# An antibody Fv against the hydrophobic patch and tail of NEDD8

The binder covers a hydrophobic patch on the β-sheet of the ubiquitin-like protein NEDD8, the basic residues at its rim, and the C-terminal tail that runs out from it. All structures and effects described here come from computational prediction and may differ from real binding.

Target sequence: MLIKVKTLTGKEVELDIEASDKVERIKEKVEAKEGIPPPQQRLIYAGKQMSDEKTAADYKITGGAVLHLVLALRGGLIA

Starting design: VH: EVQLVESGGGLVKPGGSLKLSCAASGFTFSKHYMSWVRQTPEKRLEWVAMISGNGGSTYYPDSVKGRFTISRDNAKNTLYLQMSSLRSEDTAMYYCARNFEKLIFDYWGQGTLVTVSA VL: DIQMTQSPASQSASLGESVTITCLASQTIELGLAWYQQKPGKSPQLLIYAALIPADGVPSRFSGSGSGTKFSFKISSLQAEDFVSYYCQQSYSNTYTFGGGTKLEIK

Folding the sequences together gives this model.
Amino acid sequence: MLIKVKTLTGKEVELDIEASDKVERIKEKVEAKEGIPPPQQRLIYAGKQMSDEKTAADYKITGGAVLHLVLALRGGLIA
Amino acid sequence: EVQLVESGGGLVKPGGSLKLSCAASGFTFSKHYMSWVRQTPEKRLEWVAMISGNGGSTYYPDSVKGRFTISRDNAKNTLYLQMSSLRSEDTAMYYCARNFEKLIFDYWGQGTLVTVSA
Amino acid sequence: DIQMTQSPASQSASLGESVTITCLASQTIELGLAWYQQKPGKSPQLLIYAALIPADGVPSRFSGSGSGTKFSFKISSLQAEDFVSYYCQQSYSNTYTFGGGTKLEIK
């Protein structure tokens, strides 16, 4: 199924994914197109940050869905 | 470690001019958009300028456009803000800030105080 | 410019309580919202970006939610160091704007 991955700057990338694809696999497909390593990726769908071990089906993603991509960023507060 | 150190603040009369500097270290300065953000005495935050990594693009809100000029010297790892035609409403703490992806401010300096008073 | 309306302007609370701060955007900003903390005498520090993603190293008691025009920032189990000021910022347009701020005070 075809989905879109959109950055906060408005750039859109189209991906072909399976309902059984884990989020980590979706991040690998993003890397193949954009060169961004998966550990630096944060994916958002339906108001939730997506977990690597879950699948597209777990998030009820269907064709035409829009995922948001942001890059990992260190905060000003030190844990 | 990322460090941003502002300087050049002070007291200036309305209509006057002042140039702020920000010394940057701990990162590849030329690869980052940089901004100036000010905080008024009422504690309101206002973005006032942004410049691209190579200095080729500059951005301002209408409140300072034509009066403020952001610039950078990448050989010296230094960001500047030239302010002119200063008004009392320009009184603020001026922060140097690093942009992440032209969006947010991930590192801030300690600020330099500018006071515009007759 | 996109106006950000932050509320409340101040909030009193006790240690261990939870608080929620809101920001309303005058037009859709999708997920283009950040939350900052500012301690007295210090510069702001990033906590949350993309409306809901904590920056690395931010304690888990801080969370953000919302999209479009209505956004919330929640602190659960308040600690003494949390009684400081908080700001939202829209990053959707290149003319960045901030909410008016919320000062969190210990009861």

Numbering is sequential along each chain. Binder residues are labelled heavy or light, and unlabelled residues belong to NEDD8. Each variant is built on the best design so far, the incumbent, and compared with it.

## The charged rim and the tail

The first variant combines heavy E101G with light E30R/D56Y. Heavy Glu101 lies against Leu71, and light Glu30 forms a salt bridge with Lys6. Light Asp56 pairs with Arg42, touches Leu73 and makes backbone hydrogen bonds with Leu73 and Gly75. The variant is expected to be a weaker binder, and it has no reliable predicted placement. Removing the acidic partners of both Lys6 and Arg42 is a plausible cause.

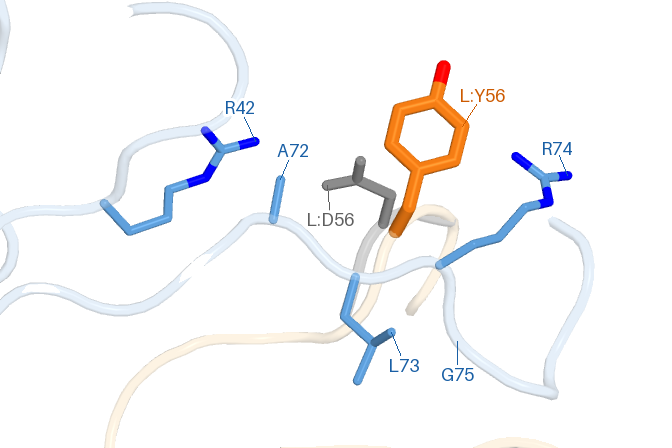
Light D56Y laid onto the incumbent's pose near Arg42 and Leu73 to Gly75, with the old side chain gray, the new one orange and target residues blue. Only one of the repeated predictions is pictured each time, with dashes for its possible hydrogen bonds; only those that persist from model to model count as bonds in the text.

Heavy D106Y comes next, with light E30R/Y49W/D56E, again altering both salt-bridging residues. Heavy Asp106 touches Leu73, while light Tyr49 lies along Val70 to Leu73 and hydrogen bonds to the backbone of Leu71 and Leu73. This set scores below the incumbent, with an uncertain binding position. Arginine may repel Lys6 and the larger rings may crowd the tail, but the effects cannot be separated.

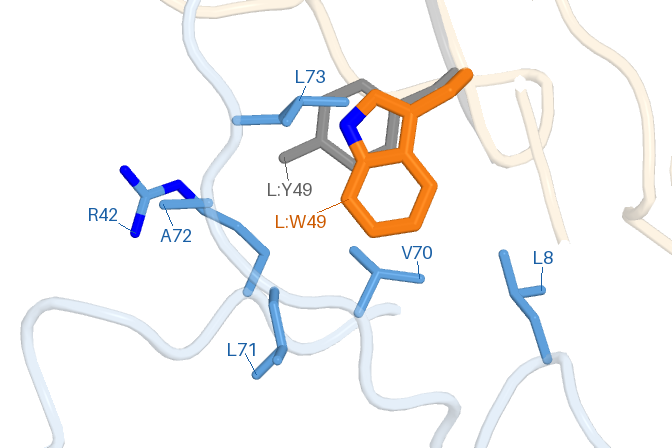
Light Y49W laid onto the incumbent's pose, beside Val70 to Leu73.

## The hydrophobic patch and its borders

Light L31E acts alone on a leucine that rests against Ile44 and His68. It is predicted to be deleterious, and the model no longer settles on a complex. The likely reason is that a carboxylate pressed onto a hydrophobic surface gives up its water for little in return.

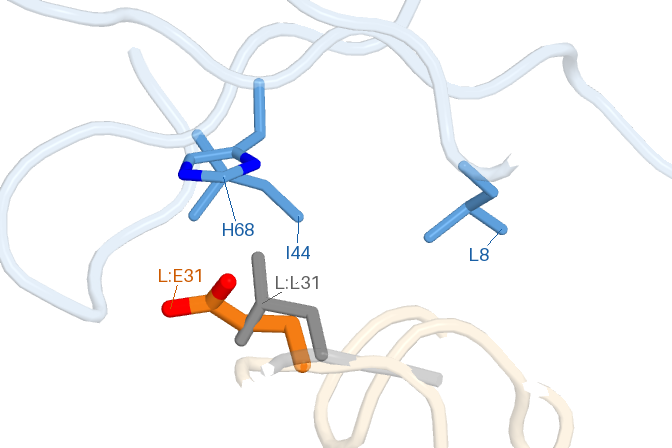
Light L31E with Leu8, Ile44 and His68.

Heavy I104F with light E30W/Y49I changes an isoleucine touching Leu73, the partner of Lys6, and the tyrosine along the tail. The variant scores below the starting design and cannot be docked with confidence. Tryptophan cannot form the salt bridge and isoleucine lacks tyrosine's hydroxyl, so lost polar contacts may contribute.

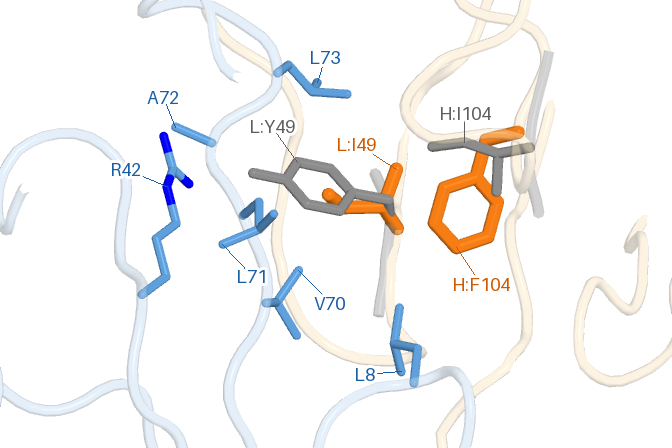
Light Y49I and heavy I104F near Val70 to Leu73.

In light E30L/L31I/A55N, the old residues pair with Lys6, cover Ile44 and His68, and graze Leu73 to Gly75, respectively. Weaker binding is expected, and the arrangement of the complex is unclear. Like the earlier replacements of light Glu30, this one removes the charge facing Lys6, which casts suspicion on it without isolating it.

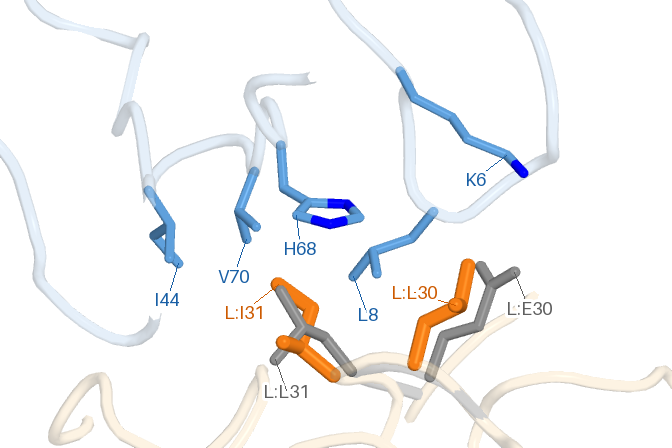
Light L31I and E30L with Lys6, Leu8, Ile44 and His68.

Light I53Y puts an aromatic ring where isoleucine meets Arg42, Ile44 and Gln49. The replacement is predicted to be deleterious and leaves no dependable pose. The space among these side chains may be too tight for a long, rigid ring.

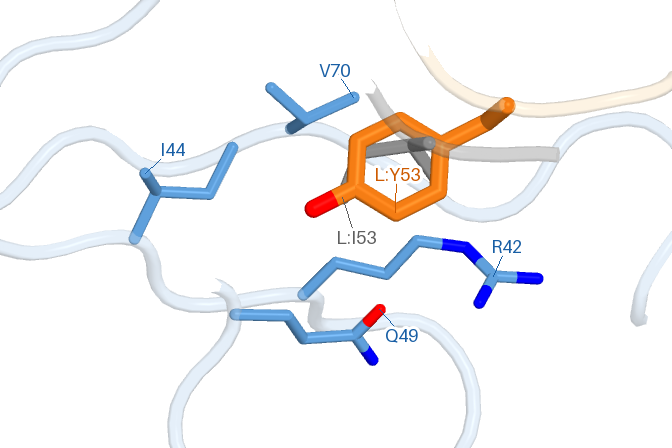
Light I53Y among Arg42, Ile44, Gln49 and Val70.

## The tail and the strand leading into it

Light A55R lengthens an alanine in CDR-L2 that only brushes Leu73, Arg74 and Gly75. The variant is expected to be a stronger binder and becomes the incumbent. Light Arg55 lies against Leu73 and Gly76 and hydrogen bonds to the backbone of Gly75. Glycines leave their backbone exposed, which probably suits a long side chain tipped with hydrogen bond donors.

Neighboring contacts shift as well. Heavy Tyr107 gains Ile78, light Val58 gains Leu77 and light Ile53 gains Val70, while heavy Ile104, light Gln45 and light Leu46 lose their packing on the tail.

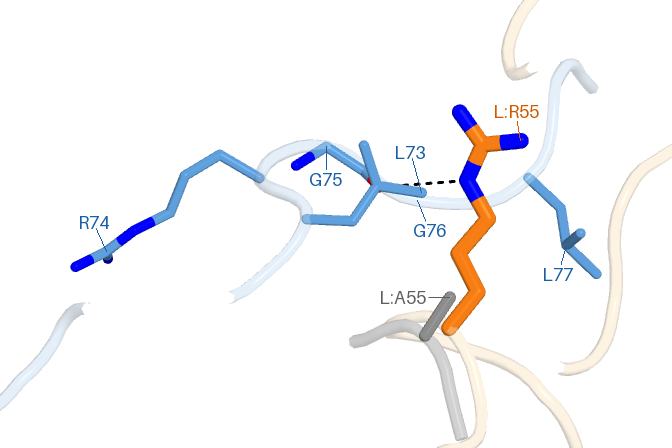
Light A55R beside Leu73 to Leu77.

The next variant joins heavy F100Y to light L31M/A50L/L52N. Heavy Phe100 covers Leu71 and Leu73, light Leu31 meets Ile44 and His68, light Ala50 touches Val70, and light Leu52 touches Ile44. It scores far below the incumbent, with no trustworthy placement. Extra bulk against Val70 and a polar amide against Ile44 could both disturb the patch.

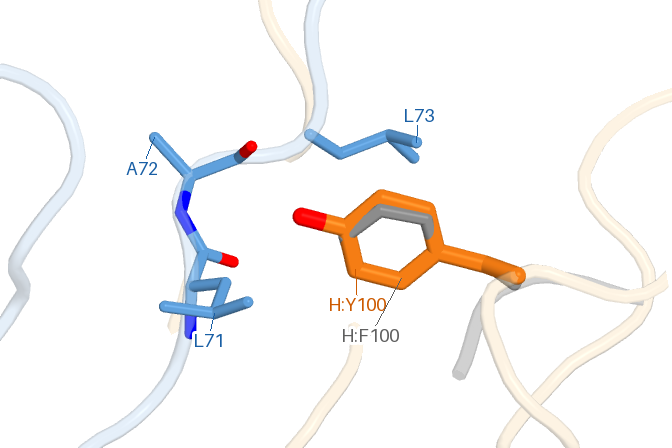
Heavy F100Y laid onto the incumbent's pose, with Leu71, Ala72 and Leu73.

Heavy F100Y by itself adds just a hydroxyl to the ring over Leu71 and Leu73. A weaker binder is expected. Heavy Tyr100 keeps Leu73 but loses Leu71, and contacts farther along the tail reshuffle. The longer side chain perhaps cannot sit against both leucines. The setback is smaller than in the preceding combination, suggesting that the light chain replacements there carry a cost of their own.

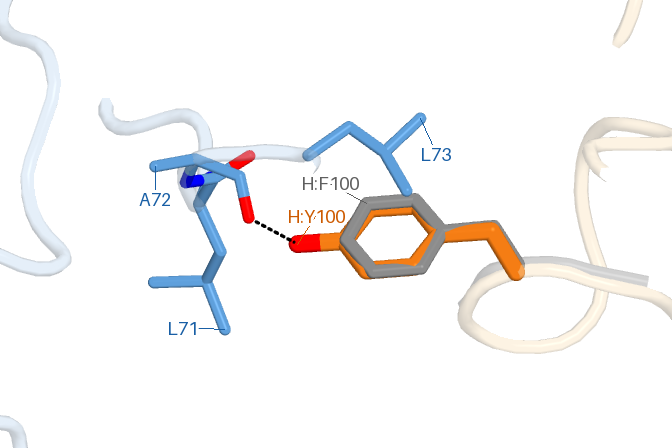
Heavy F100Y with Leu71, Ala72 and Leu73.

Light Y49W, taken alone, replaces a tyrosine that now touches Val70 and Leu73 and hydrogen bonds to the Leu73 backbone. It scores below the incumbent, and the predicted complex becomes uncertain. Tryptophan is wider and carries its hydrogen bond donor elsewhere, so it probably cannot reproduce tyrosine's fit.

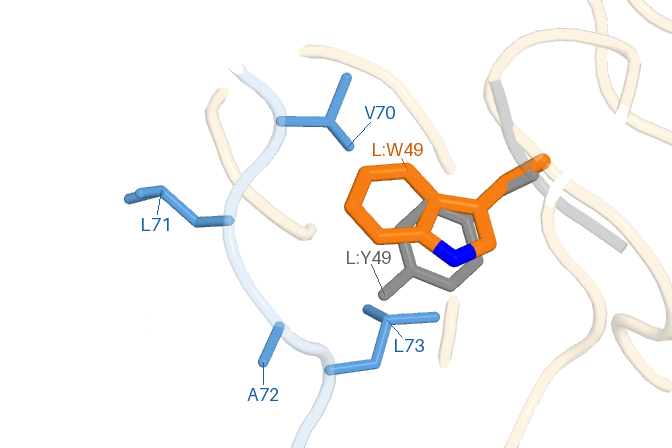
Light Y49W alongside Val70 to Leu73.

## Between CDR-L1 and CDR-H3

Heavy F100H is combined with light L31I/G32V. Heavy Phe100 covers Leu71 and Leu73, light Leu31 rests on Ile44 and His68, and light Gly32 has no persistent contact. The combination is predicted to be beneficial and takes over as incumbent.

Heavy His100 retains both leucines and adds a hydrogen bond to the Leu71 backbone. Light Ile31 keeps Ile44 and His68, and both it and light Val32 reach Leu8. Heavy Glu101 also gains a hydrogen bond to the Leu71 backbone, light Glu30 gains one to His68, and light Leu52 touches Gly47. Fuller cover of Leu8 and a compact polar ring at Leu71 may both help, though neither is tested alone. The earlier setback with light L31I may therefore have come from its companions.

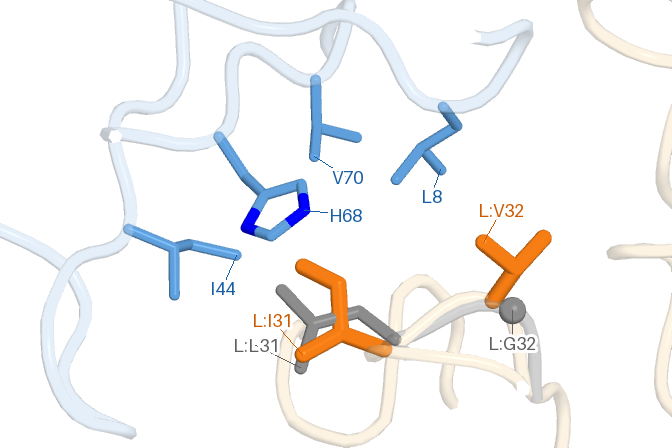
Light L31I and G32V with Leu8, Ile44, His68 and Val70.

Heavy I104N/D106E comes with light I31L. Heavy Ile104 now only skims Leu73, heavy Asp106 rests against it, and light Ile31 spans Leu8, Ile44 and His68. This variant scores below the incumbent. Heavy Glu106 keeps Leu73, heavy Asn104 makes no lasting contact, and light Leu31 misses Leu8. Heavy His100 loses its packing on Leu71, and the hydrogen bonds from heavy Glu101 and light Glu30 disappear. New tail contacts from heavy Tyr107 and light Leu46 apparently do not compensate.

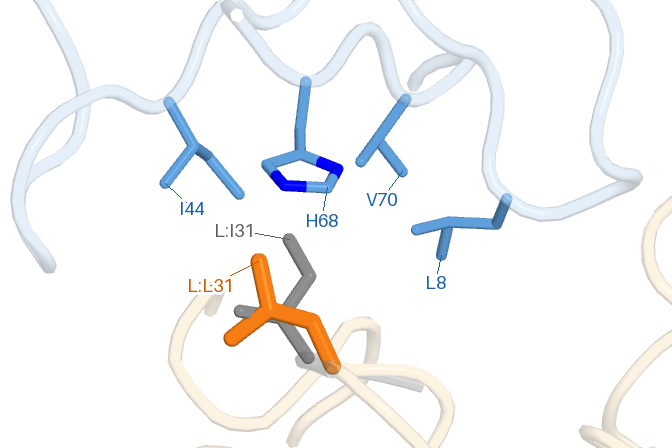
Light I31L with Leu8, Ile44, His68 and Val70.

## Polar contacts around the patch

Heavy Y107W accompanies light E30K/Y49L/D56S. Heavy Tyr107 only grazes the tail, and light Glu30 engages Lys6 and His68. Light Tyr49 holds Val70 and Leu73, while light Asp56 now makes a backbone hydrogen bond with Leu77. The result is expected to be a much weaker binder. Light Lys30 brings a positive charge close to Lys6, light Leu49 keeps only Val70, light Ser56 scarcely reaches the tail, and heavy Trp107 makes no stable contact. Repulsion and lost hydrogen bonds probably add together.

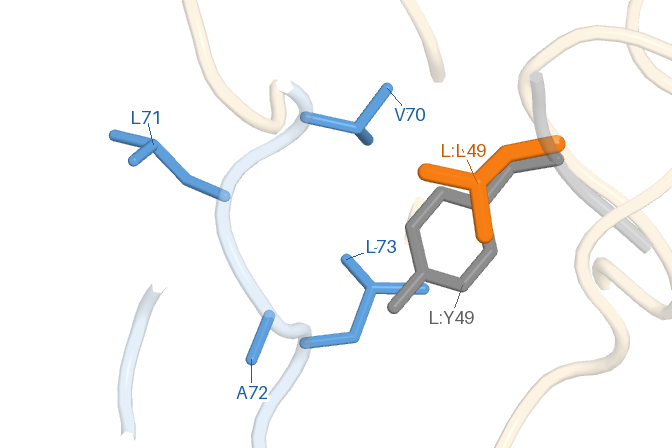
Light Y49L alongside Val70 to Leu73.

Heavy S30G/E101R is paired with light I31L/R55A, which restores two starting residues. Heavy Ser30 has no regular contact, heavy Glu101 touches Leu71 and bonds to its backbone, light Ile31 spans the patch, and light Arg55 lies on Leu73 and Gly76. The set is predicted to be strongly deleterious.

Heavy Arg101 still touches Leu71, but neither it nor heavy His100 hydrogen bonds there. Light Leu31 again misses Leu8, light Glu30 loses its bond to His68, and light Ala55 only brushes the tail, where some starting contacts return. Undoing parts of two earlier gains likely explains much of the drop.

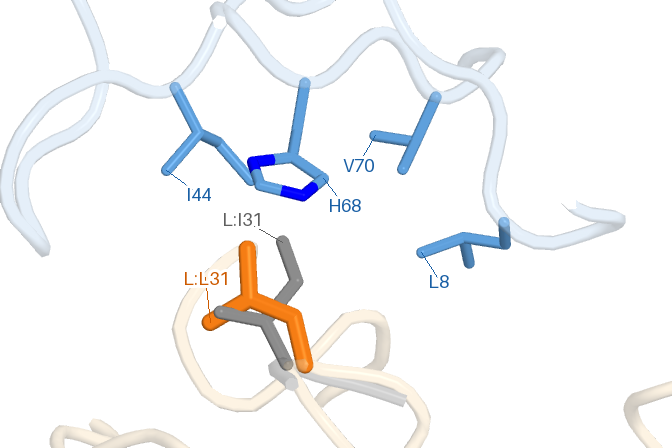
Light I31L against Leu8, Ile44, His68 and Val70.

## The site formed by Arg42, Ile44 and Val70

Heavy L103I with light E30K/I53T alters a leucine on Leu8 and Thr9, the glutamate at Lys6 and His68, and an isoleucine touching Arg42, Ile44 and Val70. The variant scores far below the incumbent, and its position on NEDD8 is unresolved. Lysine facing Lys6 is again suspect, and the smaller, polar threonine may cover the patch poorly.

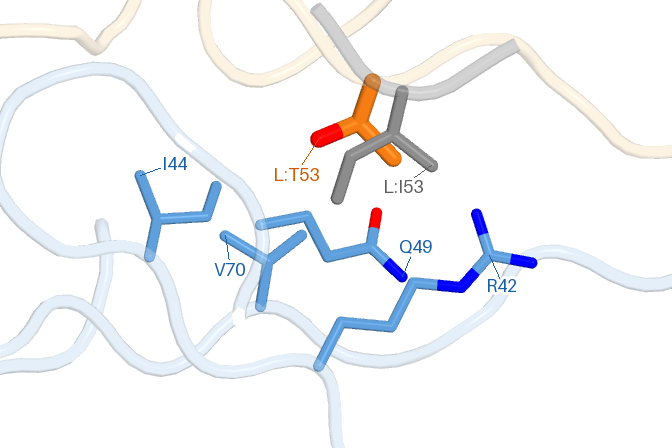
Light I53T among Arg42, Ile44, Gln49 and Val70.

Light I53D alone places an acid where isoleucine touches Arg42, Ile44 and Val70. A much weaker binder is expected. Light Asp53 does form a salt bridge with Arg42, but it loses Ile44 and Val70, and heavy His100 lets go of Leu71. Hydrophobic cover seems to be worth more at this position than an ion pair.

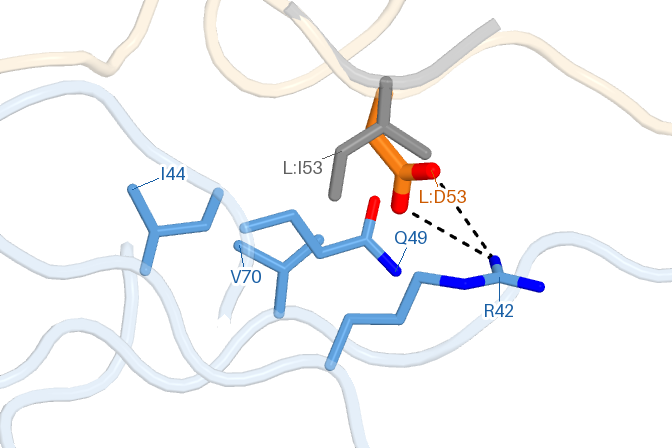
Light I53D with Arg42, Ile44, Gln49 and Val70.

Heavy D106A is joined by light I53L/D56N/N94D. Heavy Asp106 touches Leu73, light Ile53 sits on Arg42, Ile44 and Val70, light Asp56 bonds to Leu77 through its backbone, and light Asn94 has no consistent contact. This variant scores above the incumbent and replaces it.

Light Leu53 keeps the isoleucine's partners and adds Gln49. Light Asn56 keeps the Leu77 bond and adds one to the Arg74 backbone, while heavy Ala106 still touches Leu73 without bringing a charge to it. Any of these could help. Light Asp94 makes no steady contact, so the contacts say nothing about its role.

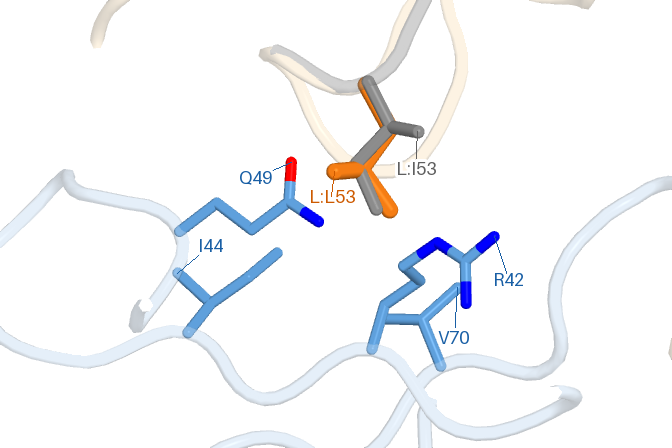
Light I53L among Arg42, Ile44, Gln49 and Val70.

## The assembled interface

The best design carries heavy F100H/D106A and light L31I/G32V/I53L/A55R/D56N/N94D. It scores far above the starting design, and its interface is predicted with confidence.

Final design: VH: EVQLVESGGGLVKPGGSLKLSCAASGFTFSKHYMSWVRQTPEKRLEWVAMISGNGGSTYYPDSVKGRFTISRDNAKNTLYLQMSSLRSEDTAMYYCARNHEKLIFAYWGQGTLVTVSA VL: DIQMTQSPASQSASLGESVTITCLASQTIEIVLAWYQQKPGKSPQLLIYAALLPRNGVPSRFSGSGSGTKFSFKISSLQAEDFVSYYCQQSYSDTYTFGGGTKLEIK

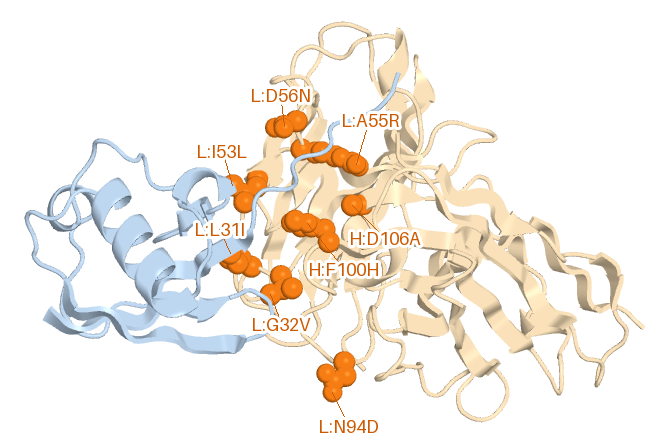
The whole final complex, with NEDD8 pale blue, the binder pale orange and side chains that differ from the start as orange spheres.

## What the predictions favor on NEDD8

Over Leu8, Ile44, His68 and Val70, the predictions favor moderately sized aliphatic side chains: light Ile31, Val32, Leu52 and Leu53, with the small light Ala50 and heavy Leu103 alongside. At the rim they favor light Glu30 opposite Lys6. Every variant that replaces it scores lower, although each also carries other replacements.

Along the tail, they favor side chains that both pack and hydrogen bond to exposed backbone: heavy His100 and Glu101 at Leu71, light Tyr49 at Leu73, and light Arg55 at Gly75. Light Asn56 adds backbone bonds to Arg74 and Leu77. Of the retained replacements, only light A55R is shown to be favorable by itself.

The predictions argue against acids at light 31 or 53, even when one can pair with Arg42, and against a positive charge facing Lys6. They also disfavor larger aromatic side chains at closely fitted positions, namely tyrosine at heavy 100 or light 53 and tryptophan at light 49.